Substitutions in a minibinder against a Bacteroidales DUF3791 protein

The binder covered a mostly helical surface of its target, a DUF3791 domain-containing protein from Bacteroidales. Isoleucines and a methionine formed a hydrophobic patch there, bordered by polar and charged side chains, including an arginine, an aspartate and several lysines. Nothing was measured experimentally: all structures and binding effects were computational predictions.

Target sequence: MNTNFKKIGELLYLRRKSKGLTQDEVGAMIGVQKAMVSKVENGLCVNFNTISRIADALEVEPVVELKPIKKADKNVIDYIMTAIIEFSKRHRLTIREASNYLNRFKGIAFLTEFYDVEHTLSFNDCVDDLTVVCQNNGGAIK

Starting binder sequence: MITQEQAEESIAYLQEARREGVTPENEDEIWERLATLVAFARQHPNADPQVLEDAEELLYFFFDKFFFN

Predicted complex (target, then binder):
């Protein structure tokens, strides 16, 4: 992912500048030529060991994290979670019960597929739609 | 109204629950804490960016766990 390596490269560049060091000086500290330091700082090096060695010379430690590829947009997730809560209030369920019911009877799939329309409605209208959708898919809540 | 302190308490609970996993004993509390974070983000879109970012990360994690596995 070029964006992630560009981000870490930029952070290393800024850290080196803040310490008043040249690319030659950092390269000398870890036994590489300045061209390699420049390559890392410009996001053109994908070798984590090289990135880590430069970071060590600059007295920082890179942190590596794995995040799941997001399957839904932030706004969609916020909306669906709010809709679950409003459904639980309308039908006097726990939030867990509402979540399970909406998932089982295709309410969550409906919100995901029709987000563009549903998020423009009031939550009362959204819950009305969810109630009907779930009834049409085997749900007993009216 | 959800306070920042309540949001931070919910974040701390959910971070531990993420580490421990979802169980029958904690699932209802997980949902209540998620609801708190959803409400906080809607009520305070300009709150402390760190709190909003932490809340978003937990919402994505549990949403994925409950609906996409």
């Amino acid at each position: 992912m070029n964006t992630n390596f560009k981000k870490i490269g930029e952070l290393l560049y800024l850290r080196r500048k803040s310490k008043g060091l040249t690319q030659d000086e950092v390269g000398a500290m870890i036994g590489v030529q300045k061209a390699m330091v420049s390559k890392v700082e410009n996001g053109l090096c994908v070798n984590f060991n090289t990135i880590s060695r430069i970071a060590d010379a600059l007295e920082v430690e890179p942190v590596v994290e794995l995040k799941p590829i997001k399957k839904a947009d932030k706004n969609v997730i916020d909306y669906i979670m709010t809709a679950i809560i409003e459904f639980s209030k309308r039908h006097r369920l726990t939030i867990r019960e509402a979540s399970n019911y909406l998932n089982r009877f295709k309410g969550i799939a409906f919100l995901t597929e029709f987000y563009d329309v549903e998020h423009t409605l009031s939550f009362n209208d959204c819950v009305d739609d969810l109630t009907v959708v779930c009834q049409n898919n085997g749900g007993a809540i009216k | 109204m959800i306070t920042q302190e309540q949001a931070e308490e919910s974040i701390a609970y959910l971070q531990e629950a993420r580490r421990e996993g979802v169980t029958p004993e904690n699932e209802d509390e997980i949902w209540e804490r998620l609801a708190t974070l959803v409400a906080f983000a809607r009520q305070h879109p300009n709150a402390d960016p760190q709190v909003l970012e932490d809340a978003e990360e937990l919402l994505y994690f549990f949403f994925d766990k409950f609906f996409f596995n």

The 69-residue binder met this surface with its second and third helices. From helix 2, Trp31, Leu34, Ala35 and Val38 covered the region around target Met81 and Ile85, while binder Asp28 formed a salt bridge with target Arg96. From helix 3, Tyr60, Phe63 and Phe67 lay against target Ile77, Ile80, Ile84 and their neighbours. Each trial was made on the current lead, the best design up to that point, and compared with it.

Trial 1. Phe67Ser, near the end of binder helix 3, reduced predicted binding. The phenylalanine had rested against target Ile84, Asn103 and Ile108, whereas serine only grazed Asn103. Binder Phe68 took up contact with those isoleucines, but apparently could not make up for the missing ring. The starting design remained the current lead.

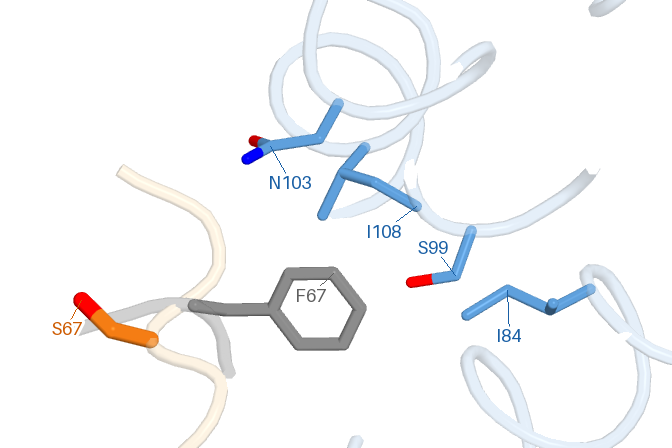
Phe67Ser, with the old side chain in gray, the new one in orange, and target Ile84, Ser99, Asn103 and Ile108 in blue. Dashes in these pictures mark polar contacts in a single prediction; only those that persist from model to model count as bonds in the text.

Trial 2. Asp64Phe and Phe67Gln together were predicted to weaken binding and were not kept. Binder Asp64 had hardly reached target Lys71, and its replacement lay against target Ile77. However, polar Gln67 lost target Ile84 and only brushed Asn103 and Ile108. Binder Tyr60 also lost its contact with target Lys70 and its hydrogen bond to the Ala72 backbone. Poorer packing at position 67 was a plausible cause, although neither substitution was tested alone.

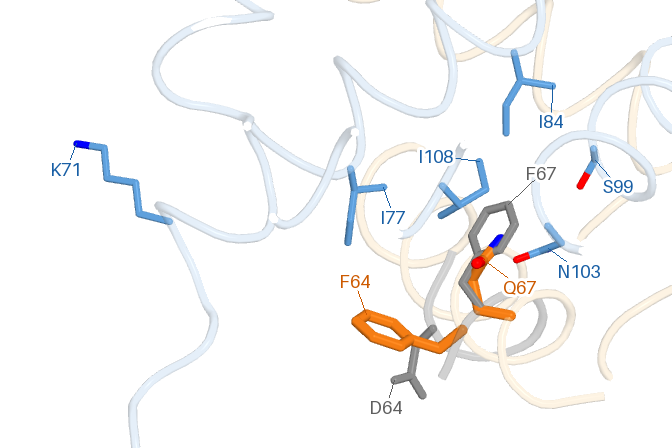
Phe67Gln and Asp64Phe, with target Lys71, Ile77, Ile84, Asn103 and Ile108.

Trial 3. Val38Thr with Tyr60Glu improved predicted binding, and both entered the current lead. Threonine, similar in shape to valine, stayed against target Met81 and Ile85. Glu60 kept target Ile77 but gave up the tyrosine's packing against Lys70 and Lys74 and its hydrogen bonds to the target backbone. Elsewhere, binder Arg42 gained a salt bridge with target Asp78, binder Ala35 reached target Ile95, and binder Leu59 replaced Leu34 against target Met81. The helices may have settled into a better overall fit, though the gain could not be assigned to either substitution.

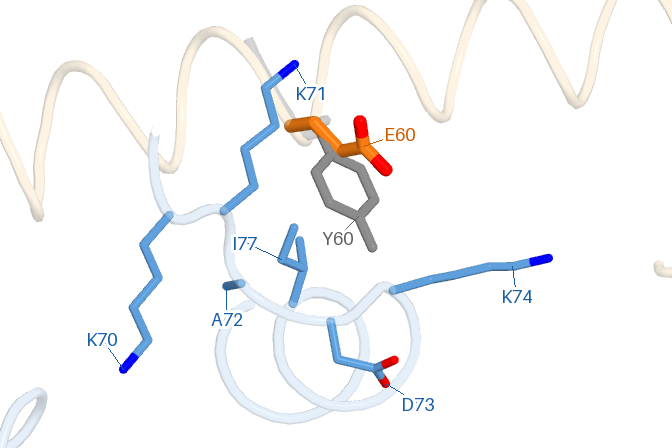
Tyr60Glu, with target Lys70, Ala72, Lys74 and Ile77.

Trial 4. Ala35Ile, in helix 2, was expected to hurt binding greatly and was dropped. Isoleucine touched target Ile85 and Ile95, as alanine had. Yet binder Asp28 and Trp31 lost packing against target Arg96, and binder Thr38 lost target Ile85. New contacts, including a salt bridge from binder Glu27 to Arg96, did not compensate. The bulky, branched side chain probably displaced its neighbours from a surface where a methyl group had fitted closely.

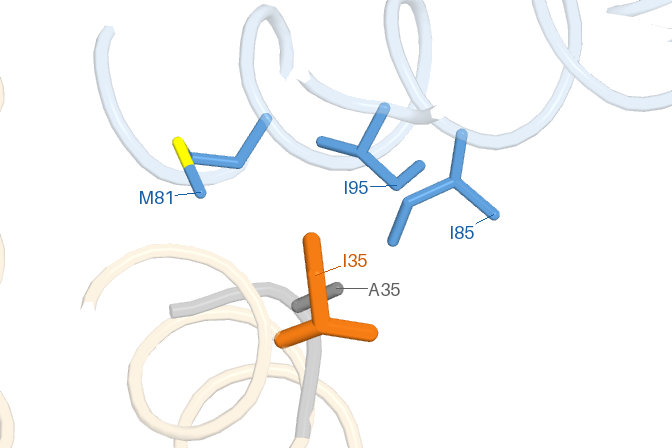
Ala35Ile, with target Met81, Ile85 and Ile95.

Trial 5. Glu27His combined with Leu59Trp sharply reduced predicted binding, so the current lead stood. Binder Glu27 had lain against target Arg96, and binder Leu59 against target Met81. The variant could not be placed reliably on the target, leaving no new contacts to interpret. Crowding by tryptophan and loss of a negative charge near the arginine were both possible causes.

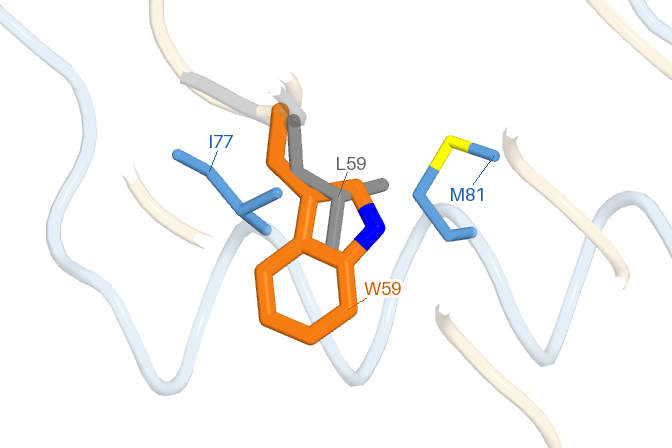
Leu59Trp, with the variant overlaid on the earlier design's pose beside target Ile77 and Met81.

Trial 6. Trp31Leu was predicted to weaken binding and was set aside. From helix 2, the tryptophan had spanned target Met81, Ile84, Ile95, Arg96 and Ser99, of which leucine retained only Arg96. Binder Glu32 picked up Ile95 and binder Phe67 picked up Ser99, but binder Glu27 and Leu59 lost their packing. Hydrophobic character alone seemed insufficient here without the reach of a broad, flat ring.

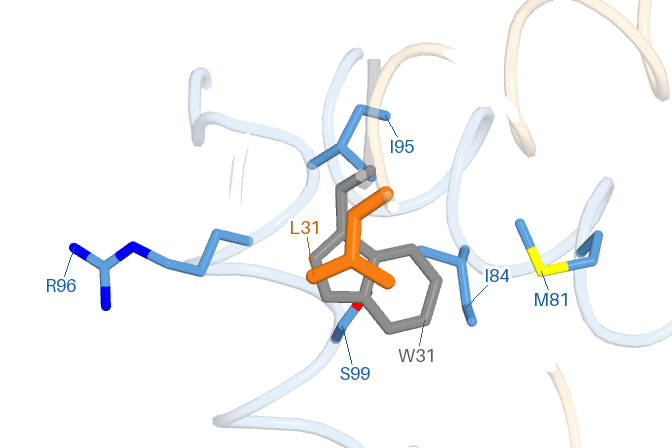
Trp31Leu, with target Met81, Ile84, Ile95, Arg96 and Ser99.

Trial 7. With Phe67Leu, predicted binding fell, and phenylalanine was retained. Leucine still met target Asn103 but no longer packed against Ile84 or Ile108. Since both serine and leucine had fallen short, the position probably needed a nonpolar side chain large enough to reach those isoleucines.

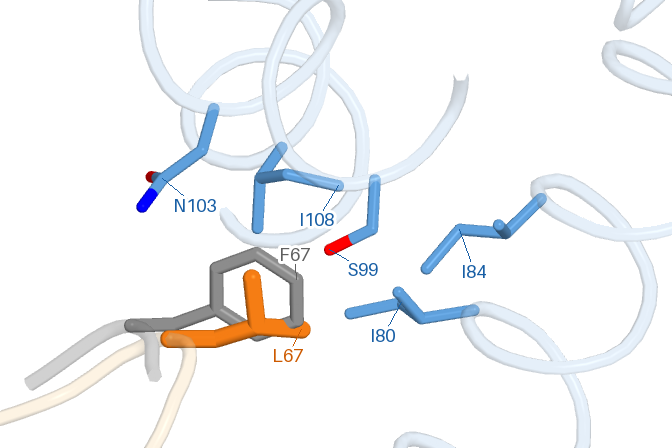
Phe67Leu, with target Ile80, Ile84, Asn103 and Ile108.

Trial 8. Phe63Tyr, in helix 3, left predicted binding essentially unchanged and was not adopted. Either ring lay against target Ala72, Ile77 and Ile80, suggesting that the added hydroxyl was tolerated without being useful. New contacts from binder Leu34 to target Met81 and from binder Thr38 to target Thr82 brought no clear benefit.

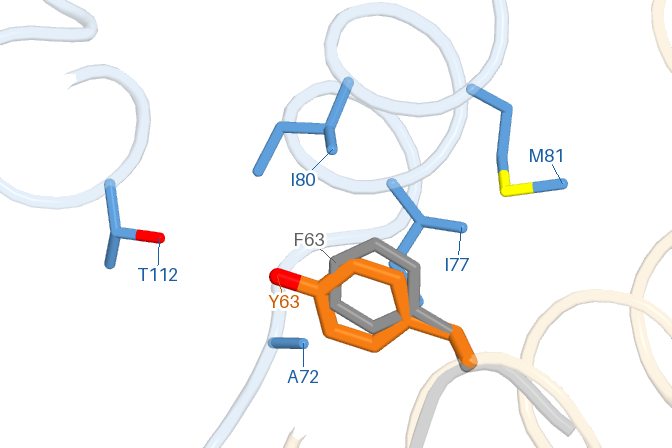
Phe63Tyr, with target Ala72, Ile77, Ile80 and Met81.

Trial 9. Asp28Glu together with Trp31Asn was predicted to weaken binding severely, and the pair was discarded. In the current lead, Asp28 paired with target Arg96 and Trp31 covered the adjoining hydrophobic patch; the variant had no dependable bound arrangement. Glutamate preserved the charge, whereas small, polar asparagine removed the aromatic surface, making position 31 the likelier cause.

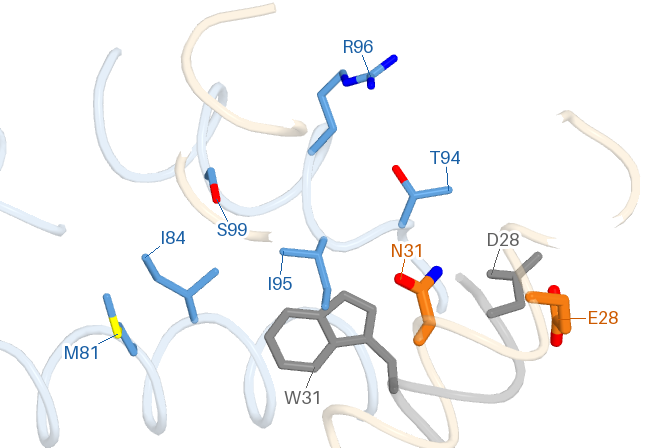
Trp31Asn and Asp28Glu, with target Met81, Ile84, Thr94, Ile95 and Arg96.

Trial 10. Phe68Leu, at the end of helix 3, was expected to help binding and joined the current lead. Phe68 had by this stage made only glancing contact with target Thr112, whereas leucine settled against Lys70 and Lys71 in a target loop. Lysine carries its charge at the end of a hydrocarbon chain, and that chain probably offered leucine a suitable nonpolar surface.

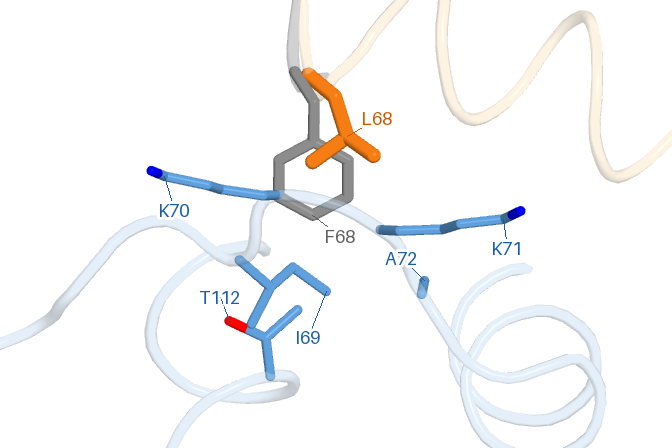
Phe68Leu, with target Ile69, Lys70, Lys71 and Thr112.

Trial 11. Met1Pro plus Trp31Leu lowered predicted binding, and neither was carried forward. Position 1, at the binder's amino terminus, had no lasting target contact before or after. Leu31 touched target Arg96 and Ser99 but lost Met81, Ile84 and Ile95, while other binder contacts shifted much as in trial 6. Losing the tryptophan could account for the result, and the proline's own effect remained unknown.

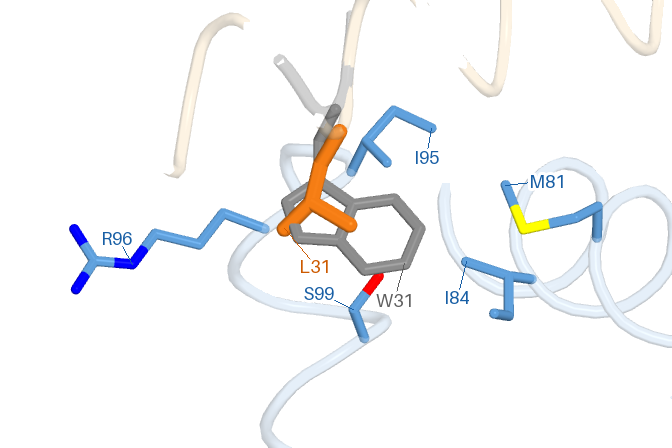
Trp31Leu, beside target Met81, Ile84, Ile95, Arg96 and Ser99.

Trial 12. Glu27Ser and Phe67Thr gave a large reduction in predicted binding, leaving the current lead in place. Ser27 scarcely reached target Arg96, against which glutamate had packed. Thr67 kept target Ile108 but lost Ile84 and Asn103, and binder Leu68 lost target Lys71. Shortening side chains on both helices may have compounded the cost, but their shares could not be separated.

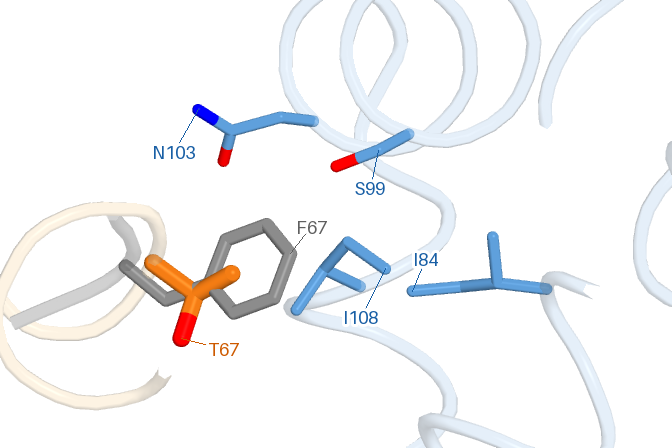
Phe67Thr, with target Ile84, Ser99, Asn103 and Ile108.

Trial 13. Ala39Leu was predicted to strengthen binding and became part of the current lead. Alanine had made no consistent target contact, while the longer leucine reached target Ile85, probably extending the hydrophobic interface. Position 39 lay one helical turn from position 35, where added bulk had been costly. The likely difference was that Ala35 already touched the target, whereas Ala39 had a gap to fill.

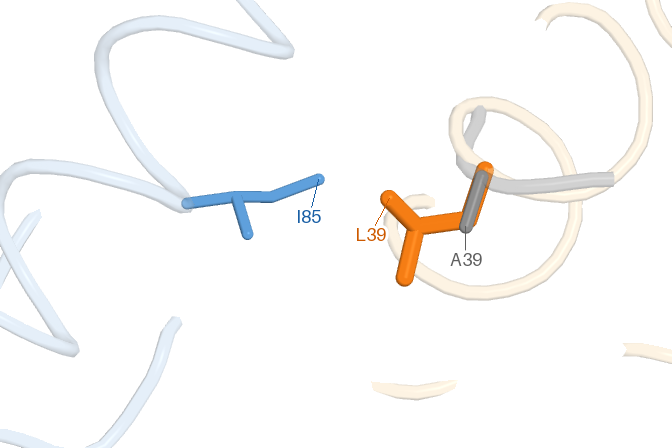
Ala39Leu, with target Ile85.

Trial 14. After Asp28Glu alone, predicted binding was about the same, so aspartate stayed. Glutamate preserved the packing and salt bridge with target Arg96 and added packing and a hydrogen bond with target Thr94. Such polar contacts compete with water, which may explain the lack of gain. This tolerance also pointed to Trp31Asn as the main problem in trial 9.

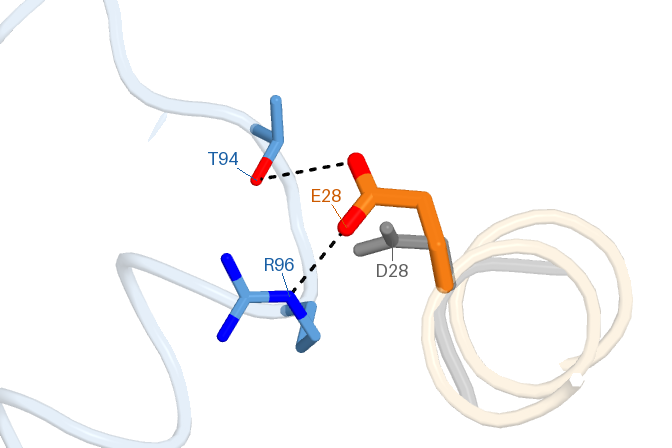
Asp28Glu, with target Thr94 and Arg96.

Trial 15. Ala35Glu was expected to hurt binding and was not kept. Glutamate held on to target Ile85 but lost Ile95. Elsewhere, binder Leu34 gained target Met81, and the backbone of binder Phe66 formed a hydrogen bond with target Asn103. A charged group probably suited the isoleucine surface poorly, but nonpolar isoleucine had also fared badly at position 35, so size was the simplest shared explanation.

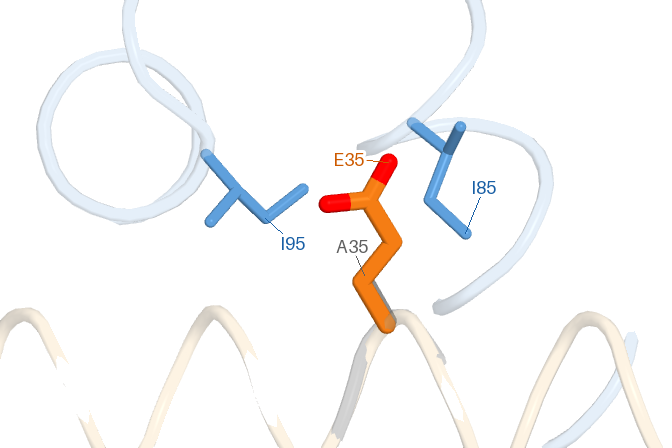
Ala35Glu, with target Ile85 and Ile95.

Trial 16. Glu56Gln with Asp64Pro, both in helix 3, reduced predicted binding, and the pair was dropped. Neutral Gln56 still lay against target Lys74 but could not form the glutamate's salt bridge. Asp64 had only skimmed target Lys70, and proline made no persistent contact. Target Met81 lost binder Leu59 and gained binder Phe63. Because proline lacks the backbone amide hydrogen that helps hold a helix together, helix distortion, the lost charge pair or both could have been responsible.

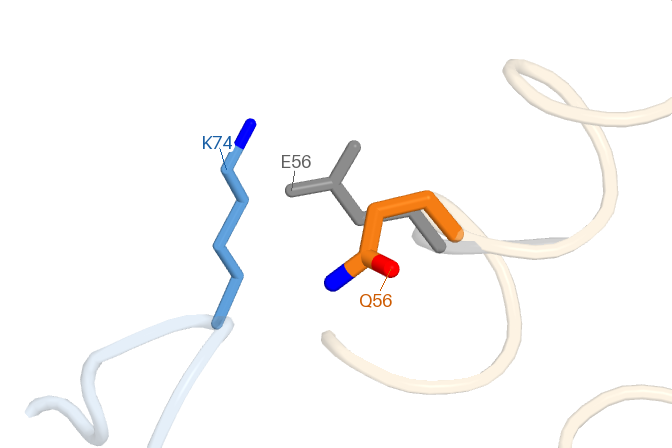
Glu56Gln, with target Lys74.

Trial 17. Trp31Phe left predicted binding roughly unchanged, and the current lead kept tryptophan. Phenylalanine retained target Ile95, Arg96 and Ser99 while losing Met81 and Ile84. Binder Glu56 lost its salt bridge and binder Leu59 its packing, but binder Phe67 reached target Ser99 and the binder's Phe66 backbone bonded to target Asn103. Compared with leucine, even a smaller aromatic ring seemed to preserve what mattered at this position.

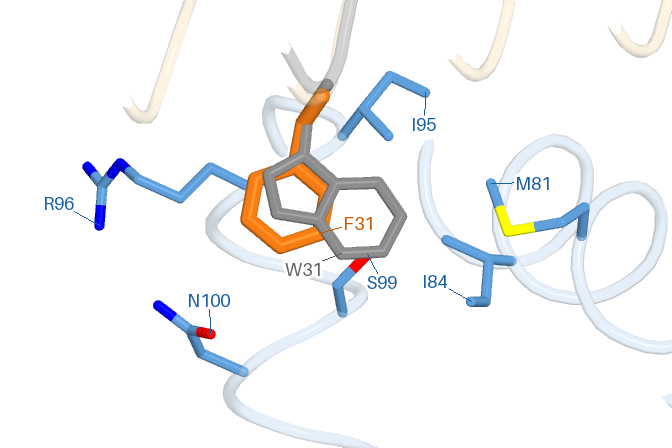
Trp31Phe, with target Met81, Ile84, Ile95, Arg96 and Ser99.

The best design overall came from trial 13 and carried Val38Thr, Ala39Leu, Tyr60Glu and Phe68Leu. Its predicted binding was greatly improved over the start, and its interface was modelled with confidence.

Final binder sequence: MITQEQAEESIAYLQEARREGVTPENEDEIWERLATLTLFARQHPNADPQVLEDAEELLEFFFDKFFLN

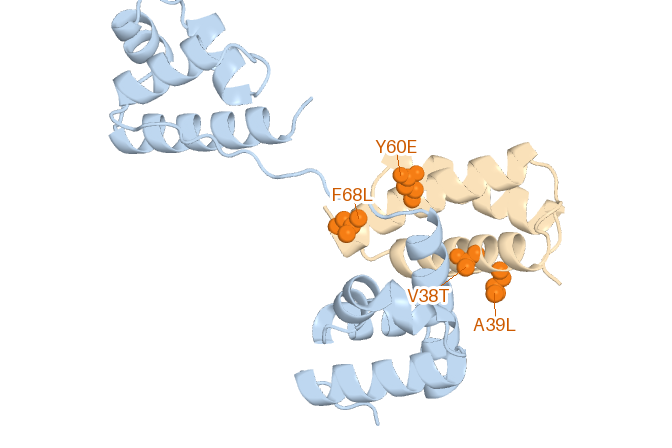
The final complex, with the target in pale blue, the binder in pale orange, and side chains that differ from the start as orange spheres.

Against this target, the predictions favoured an aromatic anchor on each contacting helix. Binder position 31 suited tryptophan or phenylalanine against target Ile95, Arg96 and Ser99, and position 67 suited phenylalanine against target Ile84, Asn103 and Ile108. Position 63 accepted phenylalanine or tyrosine. Around these rings, the preferred side chains were a small alanine at 35, a leucine at 39 reaching target Ile85, and a leucine at 68 beside target Lys70 and Lys71. Binder Thr38 and Glu60 were supported only as a pair.

The best model also matched charges around the hydrophobic patch: binder Asp28 with target Arg96, binder Arg42 with target Asp78, and binder Glu56 with target Lys74. Glutamate served about as well at 28, and no trial isolated the value of any of these salt bridges. The predictions disfavoured the nonaromatic replacements tried at 31 and 67 and the larger side chains tried at 35. Tryptophan at 59 and proline at 64 also warranted caution, although each had appeared only alongside another substitution.